# A nanobody and its variants at the surface of a bacterial DNA-binding protein

The target, a DNA-binding protein from Gammaproteobacteria (possibly a single domain): MKIKLSPLEREALLLGLLSEFFSDQVSTGELLRRLRKDMLNMSQEEFSSLVKISRRTLSDIETDKGSQSLSVLGRAFRPFGLKIGLLPRSQQLLKKILEKEFEATDGQGKVK

The starting binder, a 120-residue nanobody: EVQLVESGGGVVQPGRSLRLSCAASGFPIEEYYMHWVRQAPGKGLEWIGWIYNPGLTDYNPSLKSLVTISRDDSTNTLYLQMNSLRAEDTAIYYCARTDFFTTYTDNGYWGKGTLVTVSS

Predicted starting complex, target first:
Amino acid sequence: MKIKLSPLEREALLLGLLSEFFSDQVSTGELLRRLRKDMLNMSQEEFSSLVKISRRTLSDIETDKGSQSLSVLGRAFRPFGLKIGLLPRSQQLLKKILEKEFEATDGQGKVK
Amino acid sequence: EVQLVESGGGVVQPGRSLRLSCAASGFPIEEYYMHWVRQAPGKGLEWIGWIYNPGLTDYNPSLKSLVTISRDDSTNTLYLQMNSLRAEDTAIYYCARTDFFTTYTDNGYWGKGTLVTVSS
């Protein structure tokens, strides 16, 4: 499967979808479906093979059905650089945490 | 501990092919983006490509026709096949691991590299 988007376009798409997700505008399932379709351009069959889950399980995740383990959800989101974790339910608390991180950043981007 | 060890470098004649290996330990390579990057003498880093799965790859457009990245999950090993080698392919070749499919993340783990010299 060939990716159509440039690296900058893929990053912008991810940031936009995560912004919608953090604003409660999309569900976990819709986030995954959008990432699969818009970022990777993969069918459910192709993507389920990529992340080693059944197509039925992927369909359940994307439609917000079923009860999936953290391991299964983790595999589904790993191609997008995402891990499963806890977020505050309070949007105000989430906003405060993000603002604190920005105030502490001084142009970092260094690695190595 | 995450480790990446490149091998297969050496002196090779122009026009020949060469296959490099990157042995990974401390993590399963199937869960990460695995890259090849090279640095020619006196030059900056040049990204070659990455693989996440045999069906999900991306390559530097200028090198795409000359290289193939593959992996063997059972041996946790990444490969770079290079064909029709030229003198300008002389470089230190590195493998690297990242969590996301950008071509330039600074948060990668890197090997020490293996030298390829293309010389008649």
């Amino acid at each position: 499967m060939k990716i159509k988007l440039s690296p900058l376009e893929r990053e912008a798409l991810l940031l936009g979808l995560l912004s919608e997700f953090f604003s409660d505008q999309v569900s976990t399932g819709e986030l995954l479906r959008r990432l699969r379709k818009d970022m990777l351009n993969m069918s459910q069959e192709e993507f389920s093979s990529l992340v080693k889950i059944s197509r039925r399980t992927l369909s359940d995740i994307e439609t917000d059905k079923g009860s999936q383990s953290l391991s299964v959800l983790g595999r589904a989101f790993r191609p997008f650089g995402l891990k499963i974790g806890l977020l505050p339910r309070s949007q105000q608390l989430l906003k405060k945490i993000l603002e604190k991180e920005f105030e502490a950043t001084d142009g970092q981007g260094k690695v190595k | 501990e995450v480790q990446l060890v490149e091998s297969g470098g050496g002196v090779v004649q122009p026009g020949r092919s060469l296959r490099l290996s990157c042995a990974a330990s401390g993590f399963p390579i199937e869960e990460y983006y695995m890259h090849w990057v090279r640095q020619a003498p006196g030059k900056g880093l040049e990204w070659i490509g990455w693989i996440y799965n045999p069906g999900l790859t991306d390559y530097n457009p200028s090198l795409k026709s000359l290289v193939t990245i593959s992996r063997d999950d059972s041996t946790n090993t990444l490969y770079l096949q290079m064909n029709s080698l030229r003198a300008e392919d002389t470089a230190i070749y590195y493998c690297a691991r990242t969590d996301f499919f950008t071509t330039y993340t600074d948060n990668g783990y890197w090997g020490k590299g293996t030298l390829v010299t293309v010389s008649s």

All structures and outcomes described here were predicted by computation, and none was measured. Residues are numbered sequentially along each chain, without an antibody numbering scheme.

The site was largely hydrophobic, formed by the target's helical residues Leu14, Met39, Leu40 and Leu50 and its loop residues Ile3, Pro79 and Phe80. Against these the binder set Tyr33 of CDR1, Trp50, Tyr52 and Leu56 of CDR2, and Phe100 and Phe101 of CDR3. Salt bridges joined binder Asp58 to target Arg10 and binder Glu30 to target Lys52.

Each mutant carried one change in the binder and was compared with the template, the best design up to that point.

## Trp50→Tyr

The Trp50→Tyr mutant was predicted to bind about as strongly as the template, which was retained. This CDR2 position gave up packing against target Ile3 and gained a hydrogen bond to Arg10, while framework Lys64 no longer lay near the like-charged target Lys2. Gains and losses may have cancelled.

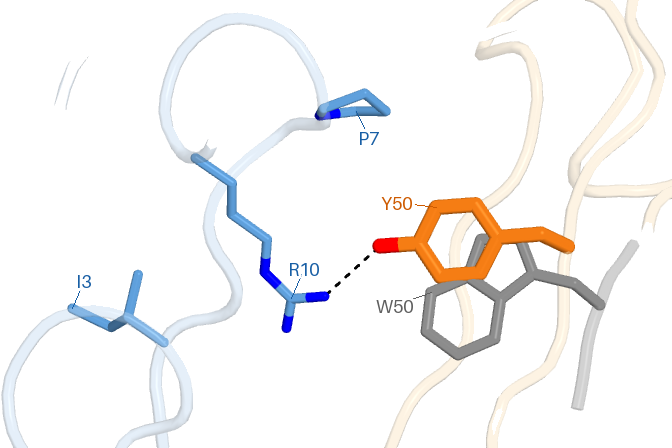
Trp50→Tyr, with the old side chain in gray, the new one in orange, and target Ile3, Pro7 and Arg10 in blue. Here and below, any dashes link polar atoms that lie close in one sampled model; the description keeps to bonds found in a majority of the models.

## Phe101→Met

Within CDR3, the Phe101→Met change increased predicted affinity, and the mutant became the template. Methionine preserved the backbone hydrogen bond to target Arg10 and the packing against Arg10 and Met39, and it also reached Leu40. Binder Phe100 settled against Arg10 as well. A flexible chain apparently fitted here better than a rigid ring.

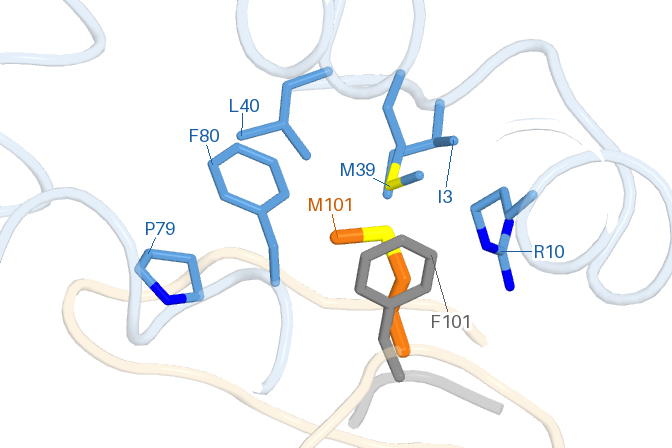
Phe101→Met among target Arg10, Met39 and Leu40.

## Phe100→Glu

With Phe100→Glu introduced, computed affinity fell. The CDR3 ring had rested against target Arg10, Leu14, Met39 and Phe80, whereas glutamate only grazed Phe80 and Gly81. A carboxylate was probably ill suited to this mostly nonpolar patch, and a new backbone hydrogen bond from binder Glu31 to target Arg78 did not compensate.

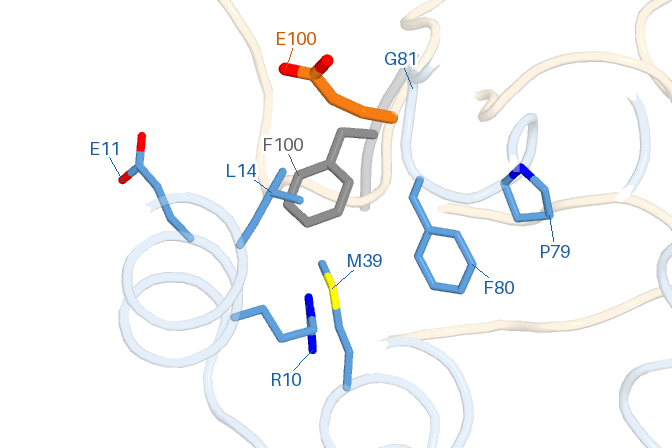
Phe100→Glu with target Arg10, Leu14, Met39, Phe80 and Gly81.

## Met101→Val

With Met101→Val, the binder's modelled hold on the target loosened greatly. Methionine had spanned target Arg10, Met39 and Leu40, but the mutant could not be placed reliably. Valine, short and branched close to the backbone, may have lacked the necessary reach.

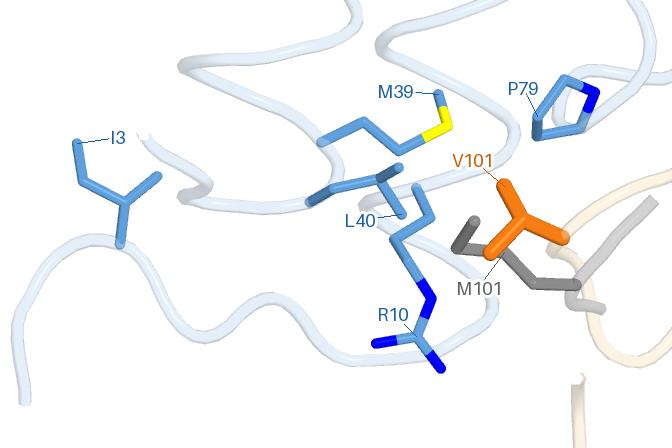
Met101→Val beside target Arg10, Met39 and Leu40.

## Asp58→Gly

Introducing Asp58→Gly into CDR2 lowered predicted affinity. Aspartate had formed a salt bridge with target Arg10, and glycine made no lasting contact in its place, suggesting that the charge pair contributed to binding.

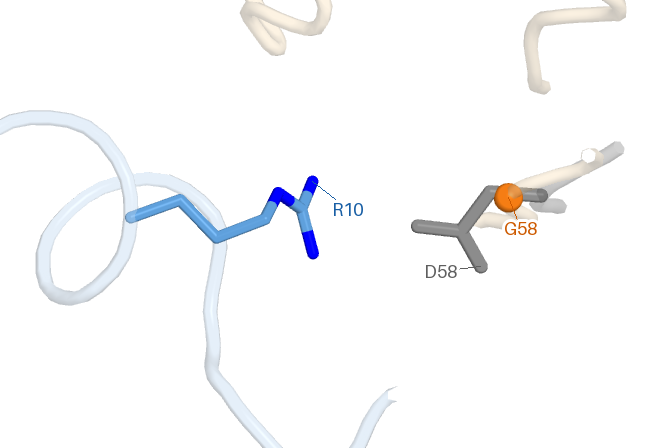
Asp58→Gly and target Arg10.

## Leu56→Lys

Leu56→Lys rendered the binder far weaker in the prediction, leaving its position on the target uncertain. This CDR2 leucine had nestled among target Ile3, Leu40 and Met42. Burying a charged amino group among those nonpolar side chains would probably be costly.

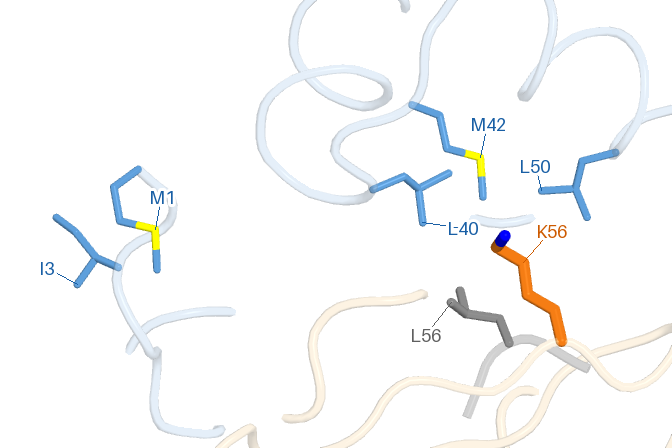
Leu56→Lys with target Ile3, Leu40 and Met42.

## Pro54→Asn

The Pro54→Asn mutant was expected to bind about as well as the template and was not adopted. Neither residue engaged the target consistently from this CDR2 position. Binder Asn53 gained a hydrogen bond to the backbone of target Leu50, without evident benefit.

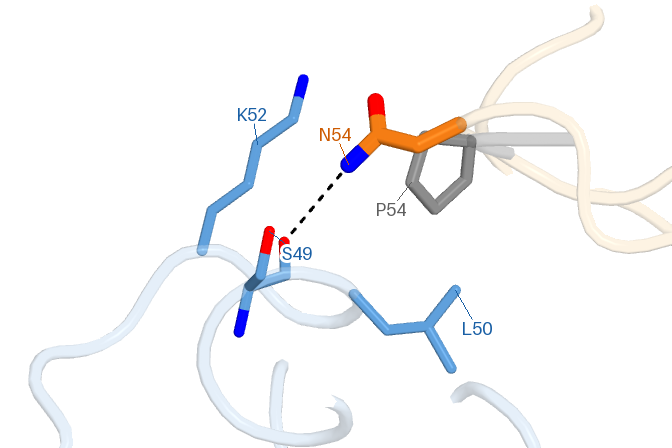
Pro54→Asn with target Ser49, Leu50 and Lys52.

## Met101→Glu

The Met101→Glu change left computed affinity essentially unaltered, and methionine stayed. Glutamate lost the backbone hydrogen bond and the contacts with target Met39 and Leu40, but still lay against Arg10 and formed a salt bridge with it. The binder shifted, its Phe100 exchanging contact with target Arg10 for Gly81. The charge pair may have offset the lost packing.

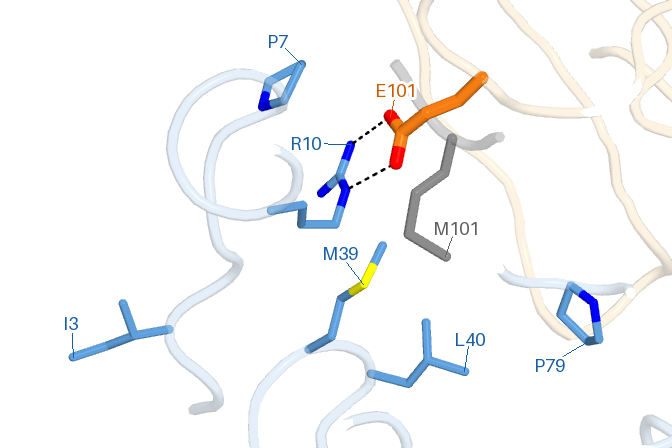
Met101→Glu near target Arg10, Met39 and Leu40.

## Tyr52→Pro

With Tyr52→Pro introduced, predicted affinity dropped steeply, and no dependable binding geometry emerged. Tyrosine had lain across target Leu50 and Pro79. Proline removed that broad aromatic surface and may also have distorted the CDR2 backbone.

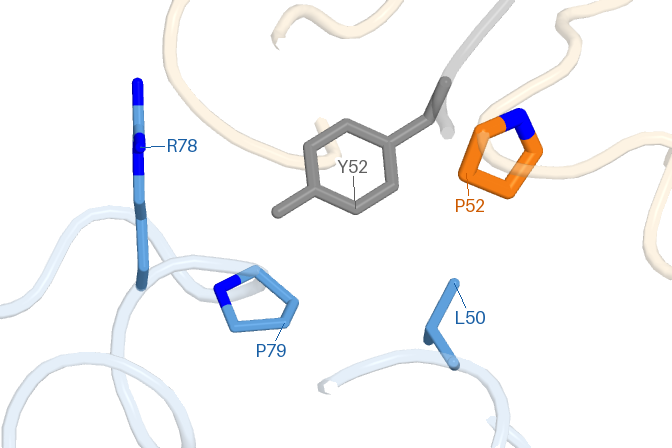
Tyr52→Pro with target Leu50, Arg78 and Pro79.

## Gly55→Ser

With Gly55→Ser, the modelled hold on the target tightened, and serine joined Met101 in the template. This CDR2 glycine had shared a backbone hydrogen bond with target Met1 in the starting design but had no persistent contact by this stage. Serine merely brushed target Leu50, so the contacts did little to explain the gain.

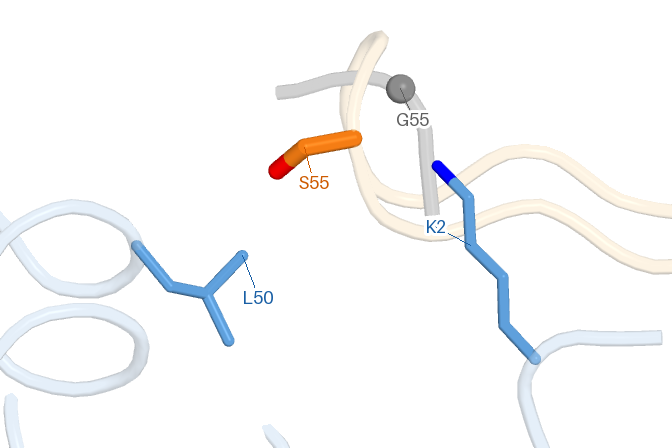
Gly55→Ser with target Lys2 and Leu50.

## Asp99→Tyr

Introducing Asp99→Tyr into CDR3 kept predicted affinity about level, and the template stood. Both residues formed a main-chain hydrogen bond with the backbone of target Gly81, which may explain why the side chain mattered little. An added contact between binder Met101 and target Ile3 brought no clear advantage.

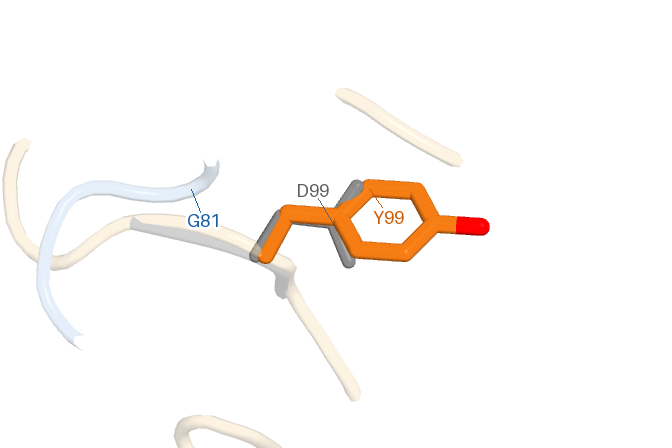
Asp99→Tyr beside target Gly81.

## Tyr52→Gln

Tyr52→Gln made the nanobody a much poorer predicted binder. Where tyrosine had covered target Leu50 and Pro79, glutamine yielded no well-defined complex. Since glutamine imposes none of proline's backbone restrictions, loss of the ring was the likeliest cause common to both mutants.

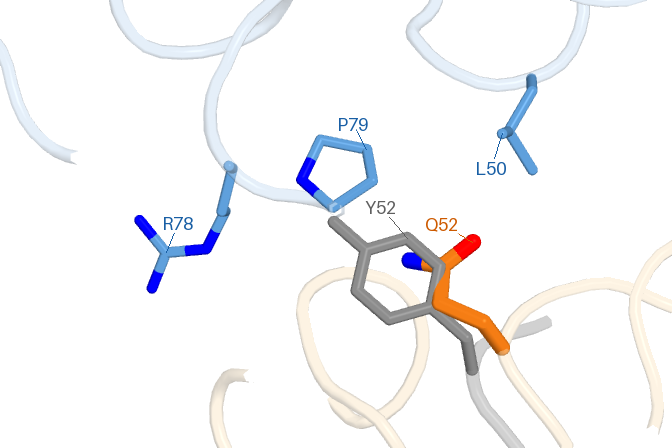
Tyr52→Gln with target Leu50, Arg78 and Pro79.

## Thr102→Trp

The Thr102→Trp mutant was predicted to bind less strongly. The CDR3 threonine had only skimmed target Arg10, while tryptophan leaned against Glu11, and binder Glu31 gained a salt bridge to target Arg78. Binder Phe100, however, lost its contact with Arg10, so the bulky indole may have unsettled the loop.

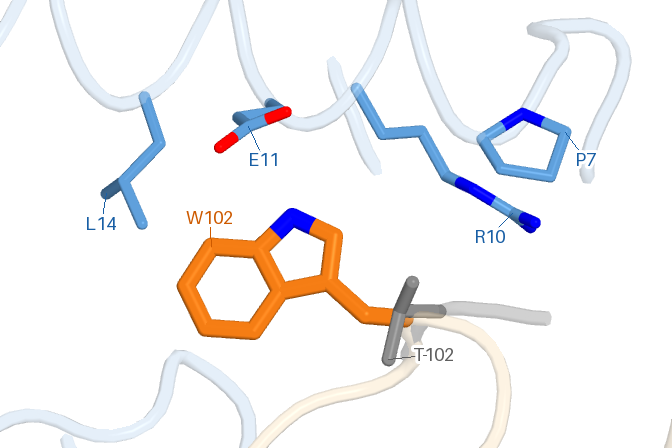
Thr102→Trp near target Arg10 and Glu11.

## Tyr33→Arg

Within CDR1, the Tyr33→Arg change sharply decreased computed affinity, and the binder found no convincing placement. Tyrosine had both pressed against target Pro79 and hydrogen-bonded to its backbone. Arginine can donate hydrogen bonds, but its flexible, charged chain presumably could not reproduce that arrangement.

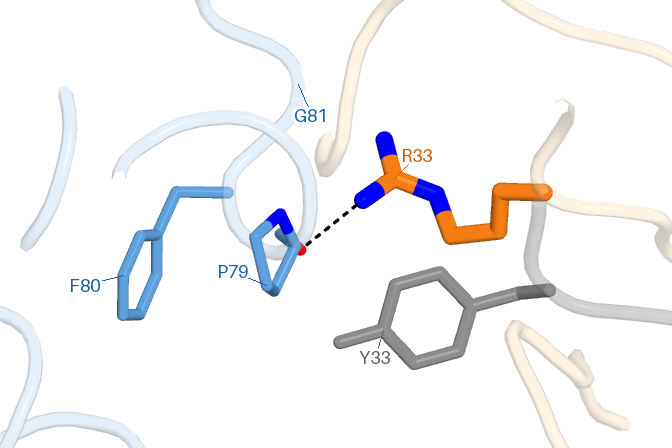
Tyr33→Arg with target Pro79, Phe80 and Gly81.

## Phe100→Met

With Phe100→Met introduced, expected affinity declined. Of the ring's target partners, Arg10, Leu14, Met39 and Phe80, methionine kept only Leu14, and binder Met101 lost its backbone hydrogen bond to Arg10. Together with the glutamate mutant, this suggested that the position needed the ring's shape as well as its hydrophobicity.

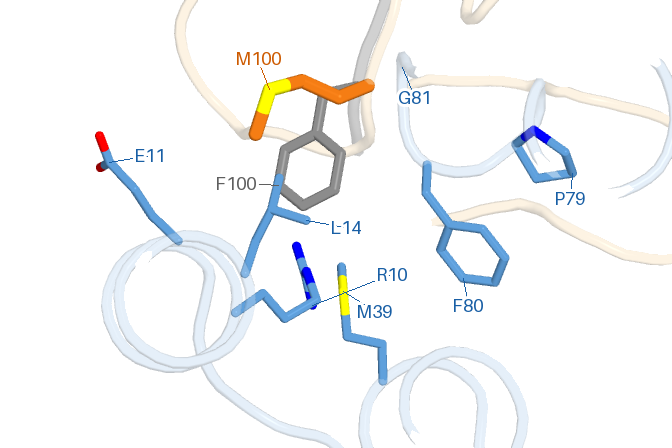
Phe100→Met among target Arg10, Leu14, Met39 and Phe80.

## Tyr33→Ile

With Tyr33→Ile, the predicted hold on the target loosened drastically. Isoleucine scarcely reached target Pro79 and had no hydroxyl to bond with its backbone. As with arginine, the loss probably reflected tyrosine's combination of ring and hydroxyl, although neither mutant separated the two.

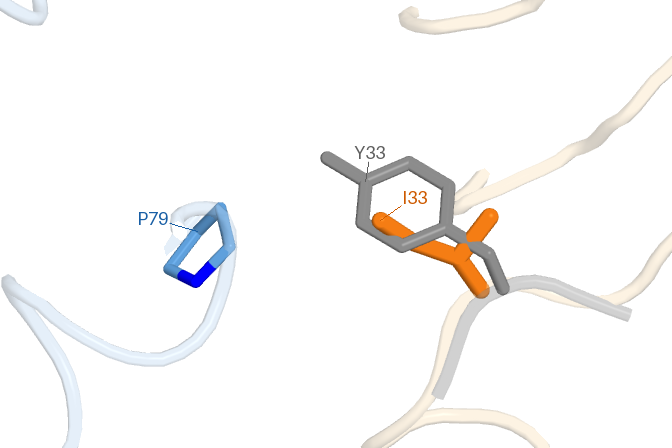
Tyr33→Ile and target Pro79.

## Glu30→Asp

Introducing Glu30→Asp into CDR1 left modelled affinity much the same, and the change was not kept. Glutamate's initial salt bridge with target Lys52 was no longer steady in the template. Aspartate formed it, while binder Phe100 lost contact with target Arg10. The bridge may have been worth little, or the two effects may have balanced.

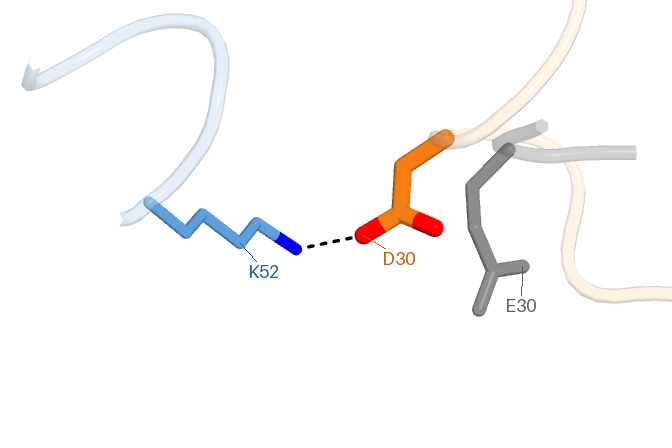
Glu30→Asp and target Lys52.

## Asp58→Glu

Asp58→Glu rendered the binder more potent in predicted binding, and the mutant became the template. In the preceding template, aspartate had made only glancing contact with target Arg10, whereas glutamate formed a salt bridge. Its extra methylene group probably brought the same charge within easier reach.

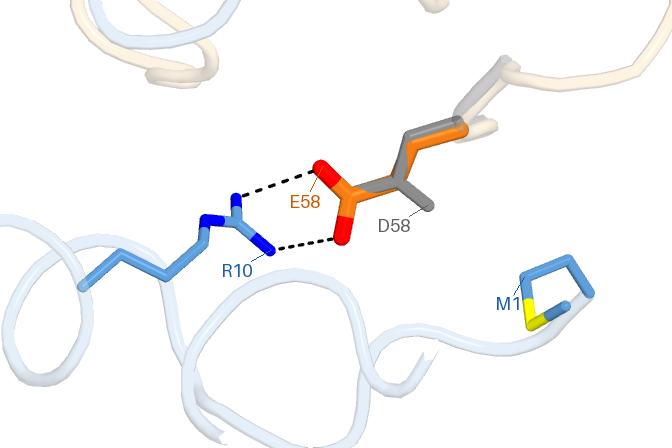
Asp58→Glu with target Met1 and Arg10.

## The design with Phe101→Met, Gly55→Ser and Asp58→Glu

The best design of the series carried these three changes. It was predicted to bind far better than the starting nanobody, and its interface was modelled with confidence.

Its sequence: EVQLVESGGGVVQPGRSLRLSCAASGFPIEEYYMHWVRQAPGKGLEWIGWIYNPSLTEYNPSLKSLVTISRDDSTNTLYLQMNSLRAEDTAIYYCARTDFMTTYTDNGYWGKGTLVTVSS

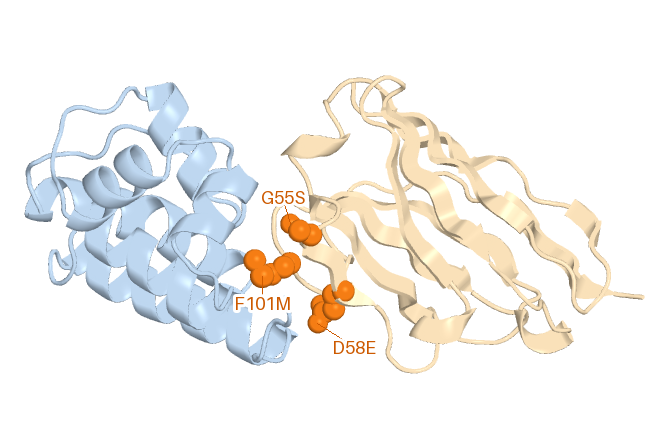
The whole final complex, with the target in pale blue, the binder in pale orange, and the changed side chains Ser55, Glu58 and Met101 as orange spheres.

## What the target asked of a binder

The predictions favored aromatic and aliphatic side chains over the target's nonpolar surface. Binder Tyr33 met target Pro79 with both ring and hydroxyl, Tyr52 covered Leu50 and Pro79, and Leu56 lay among Ile3, Leu40, Met42 and Leu50. In CDR3, position 100 did best with phenylalanine against target Arg10, Leu14, Met39 and Phe80. Position 101 preferred a long, flexible side chain, either methionine reaching target Met39 and Leu40 or glutamate pairing with Arg10.

Target Arg10 also favored an acid at binder position 58, glutamate more than aspartate. Serine was preferred to glycine at 55 for reasons that remained unclear, and positions 30, 50, 54 and 99 each tolerated the one substitution tried.

The predictions weighed most heavily against replacing Tyr33 or Tyr52, placing a positive charge at 56, or shortening 101 to valine. Less severely, they disfavored removing the ring at 100, removing the acid at 58, or adding tryptophan's bulk at 102.